The target is citrate lyase acyl carrier protein from Bacillota: MEIINQSTSGTLESSDIQIILGPNKQGIDIDIRSSVQKQFGEHIDMLIRKILSDKMIEHAKVLVVDNGALDCTIRARMETAIYRSIEGNQRVEWGVIK

The starting binder is an antibody Fv: VH: QVQLQESGPGLVKPSETLSLTCTVSGGHIESYQPRDGWIRQPPGKGLEWIGSIDGSGTVNYNPSLKSRVTISVDTSKNQFSLKMNSMTAADTAVYYCAREQRLETKGGRSIKIYAIEYWGQGTLVTVSS VL: QSALTQPPSVSGAPGQRVAISCTGSSAFFLGALSHHWYQQLPRTAPKLLIYGNDERESGVPDRFSGSQSGTSASLVITGLQPEDEADYFCQSKDFFSDDSVFGTGTKVTVL

Predicted complex (target, then binder):
Amino acid sequence: MEIINQSTSGTLESSDIQIILGPNKQGIDIDIRSSVQKQFGEHIDMLIRKILSDKMIEHAKVLVVDNGALDCTIRARMETAIYRSIEGNQRVEWGVIK
Amino acid sequence: QVQLQESGPGLVKPSETLSLTCTVSGGHIESYQPRDGWIRQPPGKGLEWIGSIDGSGTVNYNPSLKSRVTISVDTSKNQFSLKMNSMTAADTAVYYCAREQRLETKGGRSIKIYAIEYWGQGTLVTVSS
Amino acid sequence: QSALTQPPSVSGAPGQRVAISCTGSSAFFLGALSHHWYQQLPRTAPKLLIYGNDERESGVPDRFSGSQSGTSASLVITGLQPEDEADYFCQSKDFFSDDSVFGTGTKVTVL
Repeated sequence: MEIINQSTSGTLESSDIQIILGPNKQGIDIDIRSSVQKQFGEHIDMLIRKILSDKMIEHAKVLVVDNGALDCTIRARMETAIYRSIEGNQRVEWGVIK
Repeated sequence: QVQLQESGPGLVKPSETLSLTCTVSGGHIESYQPRDGWIRQPPGKGLEWIGSIDGSGTVNYNPSLKSRVTISVDTSKNQFSLKMNSMTAADTAVYYCAREQRLETKGGRSIKIYAIEYWGQGTLVTVSS
Repeated sequence: QSALTQPPSVSGAPGQRVAISCTGSSAFFLGALSHHWYQQLPRTAPKLLIYGNDERESGVPDRFSGSQSGTSASLVITGLQPEDEADYFCQSKDFFSDDSVFGTGTKVTVL
């Protein structure tokens, strides 16, 4: 399974996680920006890598803005982002850097 | 220790093409990391990223310069190069080659961090008739 | 193109604290990777000081520190020394496109 298009899921609200998913040329690159980074950043990284591995996704870029999401929320947002990235028409609503 | 050295002409006539080469020593040009590239600085002004390349030939260019810039690599010579067409006086600058390295973090951050750890000494290119 | 904006100059007496801001537009900041800082002494190539917002490069004195909050990154020099008189540049990259941007640069003057 390949990530073809950039997609987003989730919000910046308390107890939520926003995920932006895009294609990558090689491997998995994850950037996590979490209010609980020191305590849970490694856990969020491992969970996201497991979800991608379970879907047989070997190449992706994932930008994560976490405001204390539970594991079940992280899974739901990742699966939504993956689904949207295959369908190819969801975009980040924040501005384009140009 | 990795070292980068720029070479090429210091004077270019208006409308001509700049051609610079950077030679890497103490290390190799590899397919995905590190990335090697070019940065310029007009006298008394700030730094402008021109673009980067890896050993597989994958390039990224500054969008504002992309139409007249070509970066290429020769892994057998451990060199990468810059060509910039249609030079004008505004292109007079010190040109640096640079290597973006993967760096480790201590703060529990999971992302790979890439910053320019190695710089050439720079070469002044003057565009004048 | 989104610029990273820095104050053109800051100054301080030896031993004082100076701070340099690096601010991007909200749109650029949300897509940008961590910020890095470079010192350029007169007539020399830039040198990496701080990477990943707050990690010091090897050999950099601990009077240099970095941080990021909101749409701004900051470099702080405490115990200012005469040899700190230089130009300082922040840098960041867009995570998805890998486009790189330098800040406008700040000249630090030691009084």

Numbering is sequential along each chain. HC and LC mark the binder's heavy and light chains, and unprefixed residues are the target's. Structures and binding outcomes here are all computed, never measured.

The site lies mainly on the target's strands. LC Phe95 packs against Asp29, Asp31, Lys61, Val62 and Leu63, while LC Phe96 covers Gln6, Ile20, Gly22, Lys61 and Leu63. HC Lys112 forms a salt bridge with Asp29, and LC Asp98 with Lys61. The baseline is the best design so far, and only edits that improve it carry forward.

After HC Arg109→His, LC Leu33→Lys and LC Phe96→Trp, does the binder bind more or less avidly?

Prediction: Less avidly, it seems. No reliable pose emerges. The first two positions only grazed the target, so suspicion falls on LC Trp96, perhaps too bulky for the patch around Ile20.

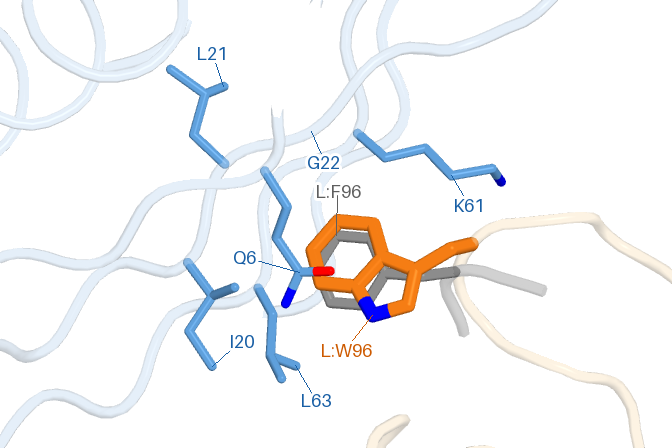
LC Phe96→Trp near Ile20 and Leu63, with old side chains gray, new ones orange and target residues blue. Only one of the repeated predictions is pictured each time, with dashes for its possible hydrogen bonds; the discussion ignores those that don't recur across predictions.

Do LC Phe29→Leu, Phe95→Leu and Phe96→Leu gain or lose affinity?

Prediction: They lose a great deal, and the pose becomes uncertain. LC Phe29 had no steady contact, but the other two rings packed broadly. Leucine stays hydrophobic, yet may cover the strands less well than a flat ring.

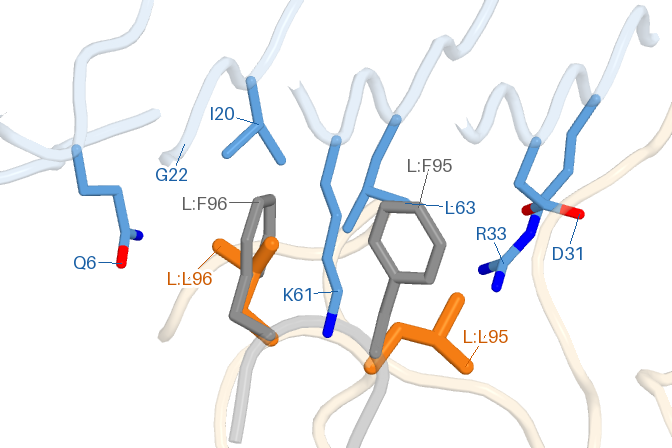
LC Phe95→Leu and Phe96→Leu with Ile20, Lys61 and Leu63.

Do HC Tyr32→Ser, Ser110→Gly and Ile111→Thr push affinity up or down?

Prediction: Neither direction, it seems. The pose shifts, giving up the HC Tyr32 hydrogen bond to Gln26 and HC Ser110 packing on Asp45. HC Thr111 adds hydrogen bonds to the Ile30 backbone, possibly compensating.

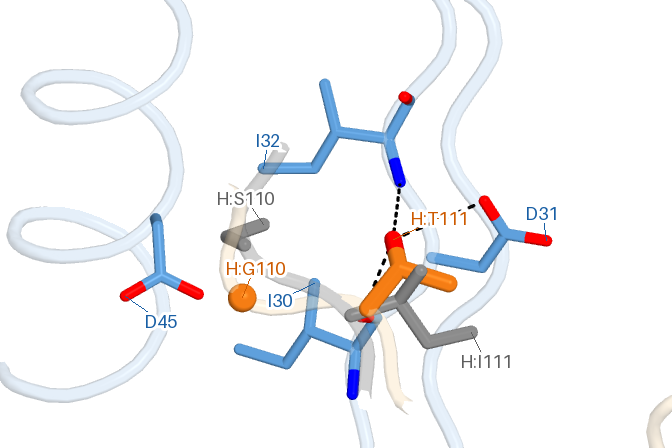
HC Ser110→Gly and Ile111→Thr with Ile30, Asp31 and Asp45.

Is binding tighter or looser after LC Ala27→Ser and Phe96→Leu?

Prediction: Much looser, with no dependable pose. LC Ala27 made no steady contact, so losing the ring over Ile20 and Leu63 is the likelier cause.

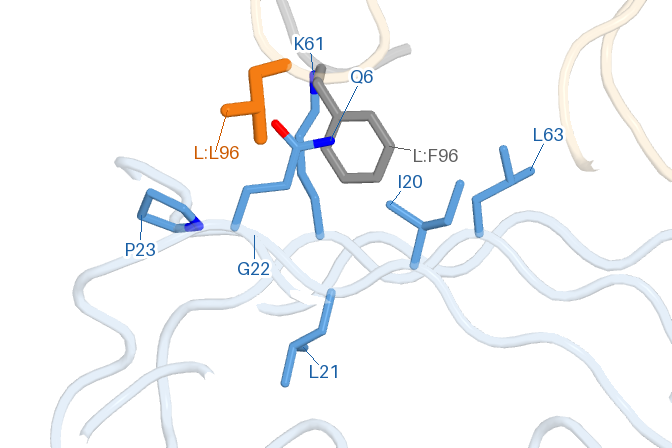
LC Phe96→Leu beside Ile20, Gly22 and Leu63.

Does the variant with LC Leu33→His, Asp94→Glu and Phe95→Asn gain or lose affinity?

Prediction: It loses heavily and cannot be placed confidently. Of the three original residues, only LC Phe95 made substantial contact. Small, polar asparagine probably cannot replace its packing along Lys61, Val62 and Leu63.

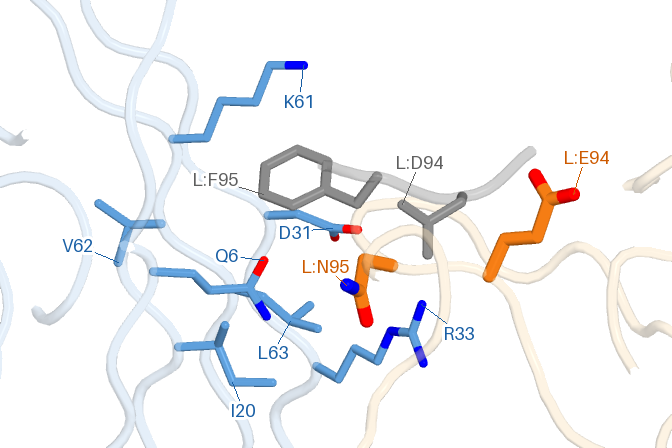
LC Asp94→Glu and Phe95→Asn with Lys61, Val62 and Leu63.

Which way do HC Arg109→Glu, LC Leu30→Ile and LC Phe96→Ile move affinity?

Prediction: Sharply down. No convincing pose remains. Branched isoleucine may fit the LC Phe96 patch poorly, though the charge reversal at HC 109 could also contribute.

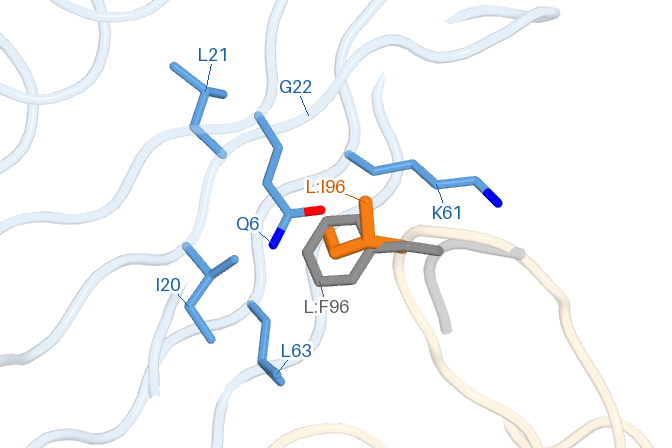
LC Phe96→Ile beside Ile20, Lys61 and Leu63.

After HC Ser56→Asn, Arg109→Tyr and Ile111→Thr, is binding more or less avid?

Prediction: More avid, it seems, making this the baseline. HC Arg109 merely brushed Gln37. In a shifted pose, the tyrosine hydrogen-bonds to the Ile32 backbone and packs against Ile32, Lys38, Gly41 and Glu42. That added surface plausibly helps, though no edit is isolated. HC Thr111 keeps the Asp31 contact, and HC Asn56 has no steady partner.

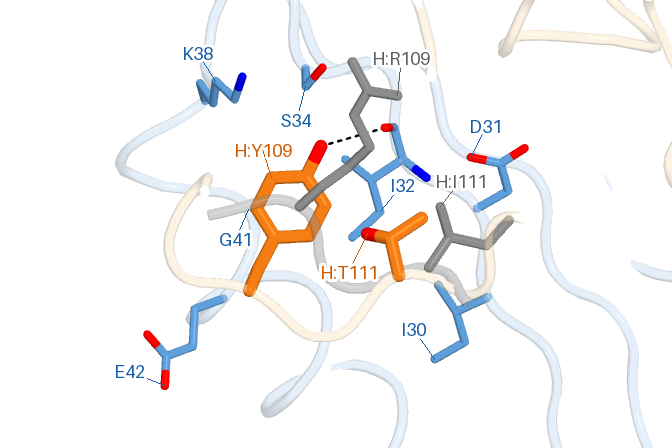
HC Arg109→Tyr and Ile111→Thr near Asp31, Ile32 and Lys38, with the old binder overlaid on the new pose.

Is affinity gained or lost with LC Ser34→Met and Phe96→Leu?

Prediction: It is lost. LC Met34 reaches Arg33, but LC Leu96 misses Leu63, which the ring touched. As the pose shifts, HC contacts with Lys25 and Asp31 also disappear.

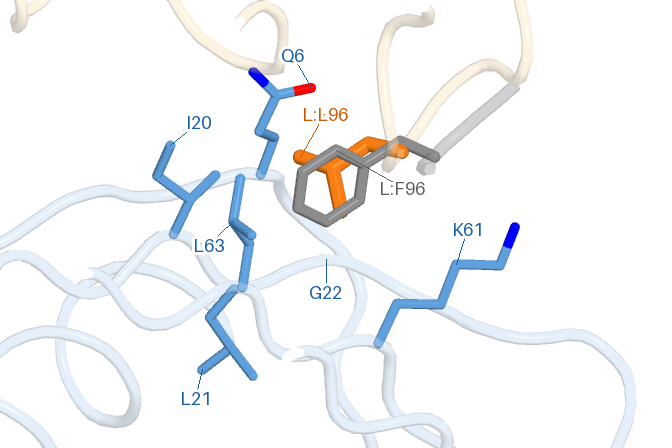
LC Phe96→Leu with Ile20, Leu21 and Leu63.

Do HC Asn60→Tyr, HC Lys112→Arg and LC Lys93→Thr send affinity up or down?

Prediction: Up, and all three join the baseline. HC Arg112 packs on Asp31, surrendering the lysine's Asp29 salt bridge and hydrogen bond to the Ile28 backbone. Neither other new residue holds a steady contact, so the contacts leave this gain unexplained.

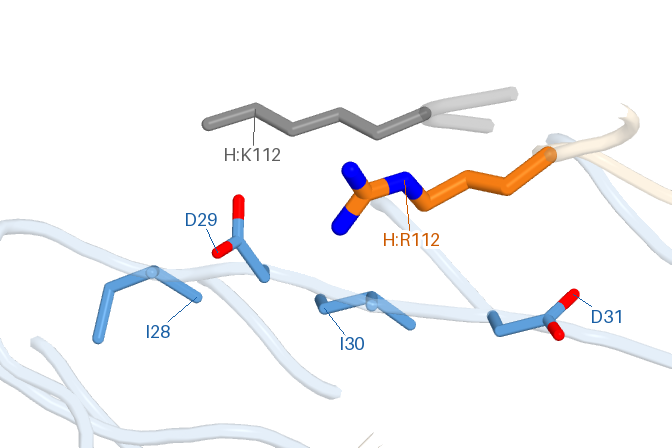
HC Lys112→Arg with Ile28, Asp29 and Asp31.

After LC Gly31→Thr and Phe95→Tyr, does the binder hold more or less tightly?

Prediction: Apparently neither. LC Tyr95 retains most of the ring's packing and adds hydrogen bonds to Asp29 and nearby backbone, while LC Thr31 meets Ile20 and Leu63. The new bonds may only repay the cost of taking polar groups out of water.

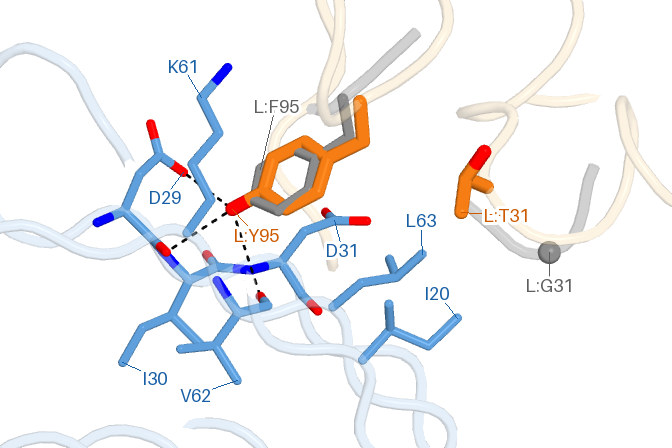
LC Gly31→Thr and Phe95→Tyr with Ile20, Asp29 and Leu63.

Does the HC Gly108→Arg and Arg112→Leu variant gain or lose affinity?

Prediction: It gains, becoming the baseline. Both new side chains only skim the target, so the benefit may come through the shifted pose. HC Val59 gains a backbone hydrogen bond to Lys25, HC Thr111 bonds to Asp31, and LC Phe28 packs on Gln6. HC Tyr109 now rests on Arg33, Ser35 and Val65.

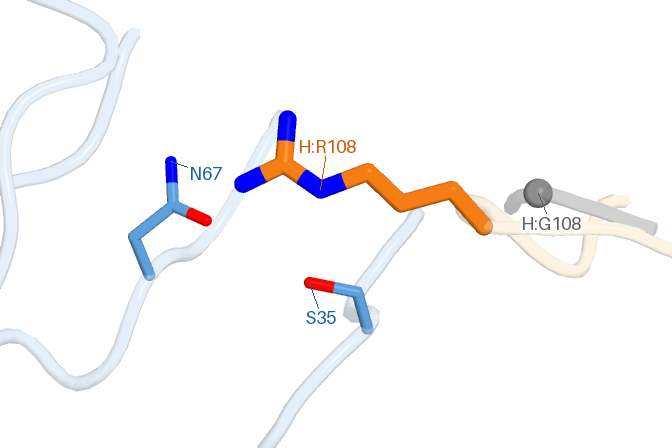
HC Gly108→Arg near Ser35 and Asn67, with the old binder overlaid on the new pose.

Do HC Tyr109→Phe, LC Phe95→Trp and LC Phe96→Pro raise or lower affinity?

Prediction: They lower it greatly, leaving no trustworthy pose. Three packing residues change together. Tryptophan may crowd the strands, and proline removes an aromatic face while constraining the loop, but the blame cannot be divided.

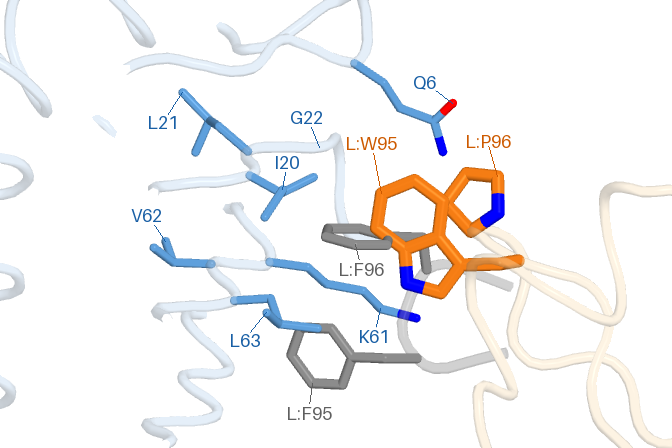
LC Phe95→Trp and Phe96→Pro near Ile20 and Lys61, with the variant overlaid on the earlier pose.

Is binding more or less avid after LC Phe29→Tyr, Ala32→Met and Phe96→Tyr?

Prediction: Far less avid, it seems. Both phenylalanines packed on Ile20 and Leu63. In the shifted pose, LC Tyr29 has no steady contact and LC Tyr96 reaches only Gln6, suggesting that hydroxyls suit this greasy patch poorly. LC Met32 makes a backbone hydrogen bond to Arg33, evidently too little to compensate.

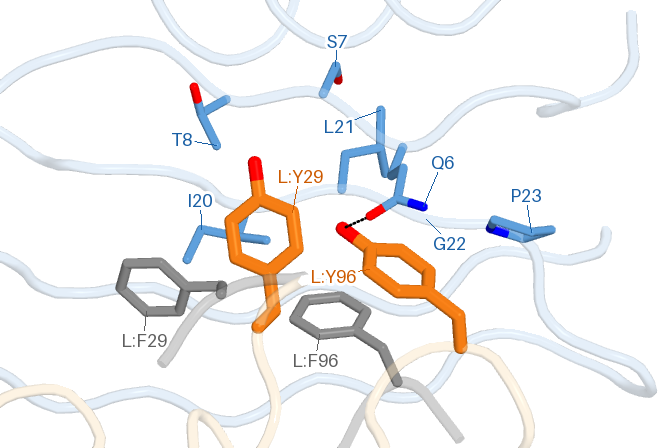
LC Phe29→Tyr and Phe96→Tyr with Gln6, Ile20 and Gly22.

Do HC Tyr109→Met and LC Phe95→Gly bring a gain or a loss in affinity?

Prediction: A large loss, without a credible pose. Glycine strips away the side chain lying across Asp29, Asp31 and Leu63, and flexible methionine may be a poor substitute for the ring on Arg33 and Val65.

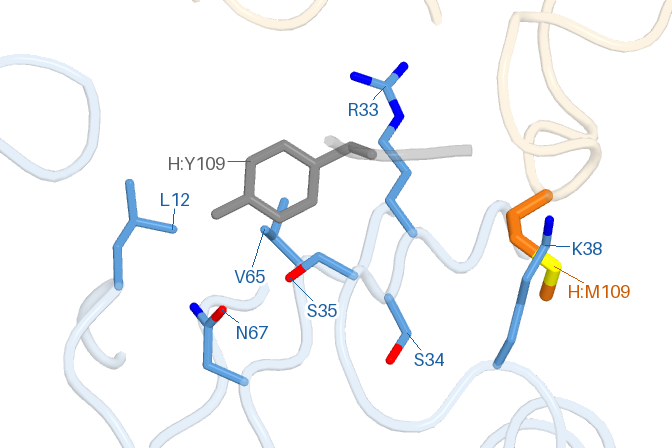
HC Tyr109→Met near Arg33 and Val65, with the variant overlaid on the earlier pose.

Does affinity rise or fall with HC Thr58→Ile, HC Val59→Thr and LC Gly31→Leu?

Prediction: Neither, it seems. Although the pose shifts, HC Ile58 still packs on Lys25 and Gln26. The other two keep their hydrogen bonds to Lys25 and Arg33, made through backbone atoms, which may explain the tolerance.

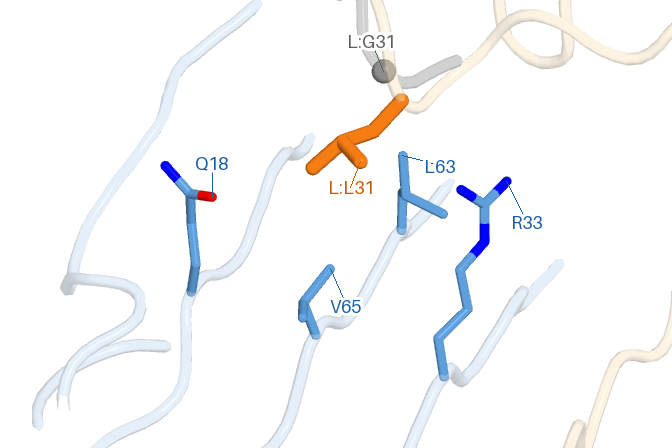
LC Gly31→Leu with Arg33, Leu63 and Val65.

After HC Tyr32→Ser and Ile116→Leu, is the grip stronger or weaker?

Prediction: Much weaker. Neither position steadily touches the target before or after, yet HC Thr58 leaves Lys25, and LC Phe28 leaves Gln6 and Ile20. An indirect effect on loop shape is possible, but the contacts do not establish the cause.

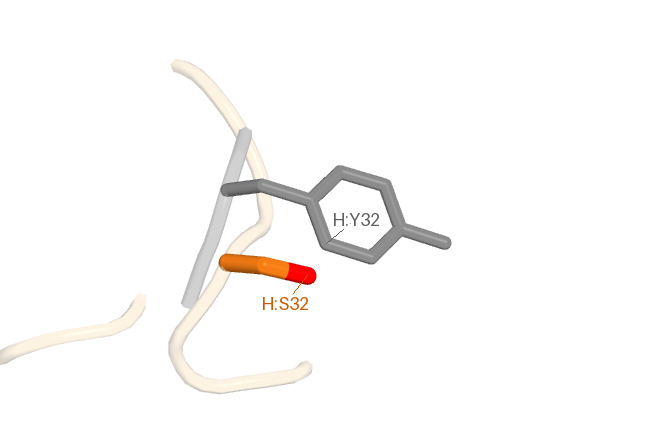
HC Tyr32→Ser, with no target residue close enough to draw.

Does the variant with HC Thr58→Phe, HC Val59→Trp and LC Phe96→Thr gain or lose affinity?

Prediction: It loses substantially. The pose shifts, HC Phe58 drops the Gln26 contact, and HC Trp59 loses the backbone bond to Lys25. LC Thr96 trades broad packing for a hydrogen bond to Gln6, probably a poor exchange.

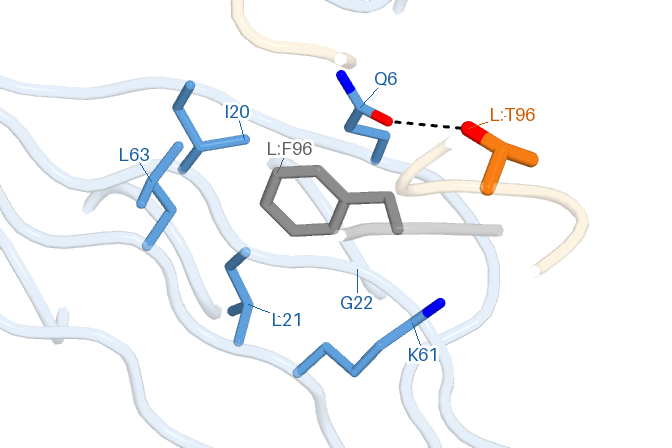
LC Phe96→Thr with Gln6, Ile20 and Leu63.

The best design, predicted to bind far better than the start, carries HC Ser56→Asn, Asn60→Tyr, Gly108→Arg, Arg109→Tyr, Ile111→Thr and Lys112→Leu, plus LC Lys93→Thr: VH: QVQLQESGPGLVKPSETLSLTCTVSGGHIESYQPRDGWIRQPPGKGLEWIGSIDGNGTVYYNPSLKSRVTISVDTSKNQFSLKMNSMTAADTAVYYCAREQRLETKGRYSTLIYAIEYWGQGTLVTVSS VL: QSALTQPPSVSGAPGQRVAISCTGSSAFFLGALSHHWYQQLPRTAPKLLIYGNDERESGVPDRFSGSQSGTSASLVITGLQPEDEADYFCQSTDFFSDDSVFGTGTKVTVL

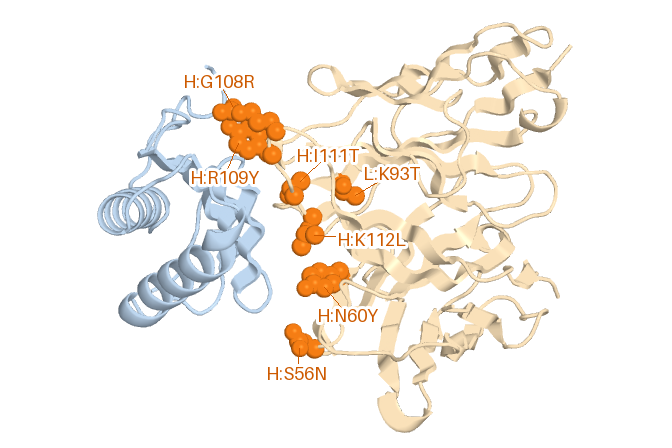
The final complex, with target pale blue, binder pale orange and side chains that differ from the start as orange spheres.

The predictions favor aromatic rings against this target's strands. LC 95 suits phenylalanine, with tyrosine apparently tolerated. LC 96 favors phenylalanine over Ile20 and Leu63: every variant replacing it fares worse, though always alongside other edits. LC Phe28 and Phe29 extend that hydrophobic cover.

Around this core, the models favor HC Tyr109 against Arg33 and Val65, and a small hydrogen-bonding threonine at HC 111 for Asp31 and Arg33. HC 58 to 60 meet Lys25, while acidic HC Glu104 and LC Asp98 pair with Lys38 and Lys61. The original Asp29 salt bridge appears dispensable.

The predictions argue against shrinking either central ring or enlarging it to tryptophan, trading its packing for polar contacts, and assuming that residues away from the interface are free to change.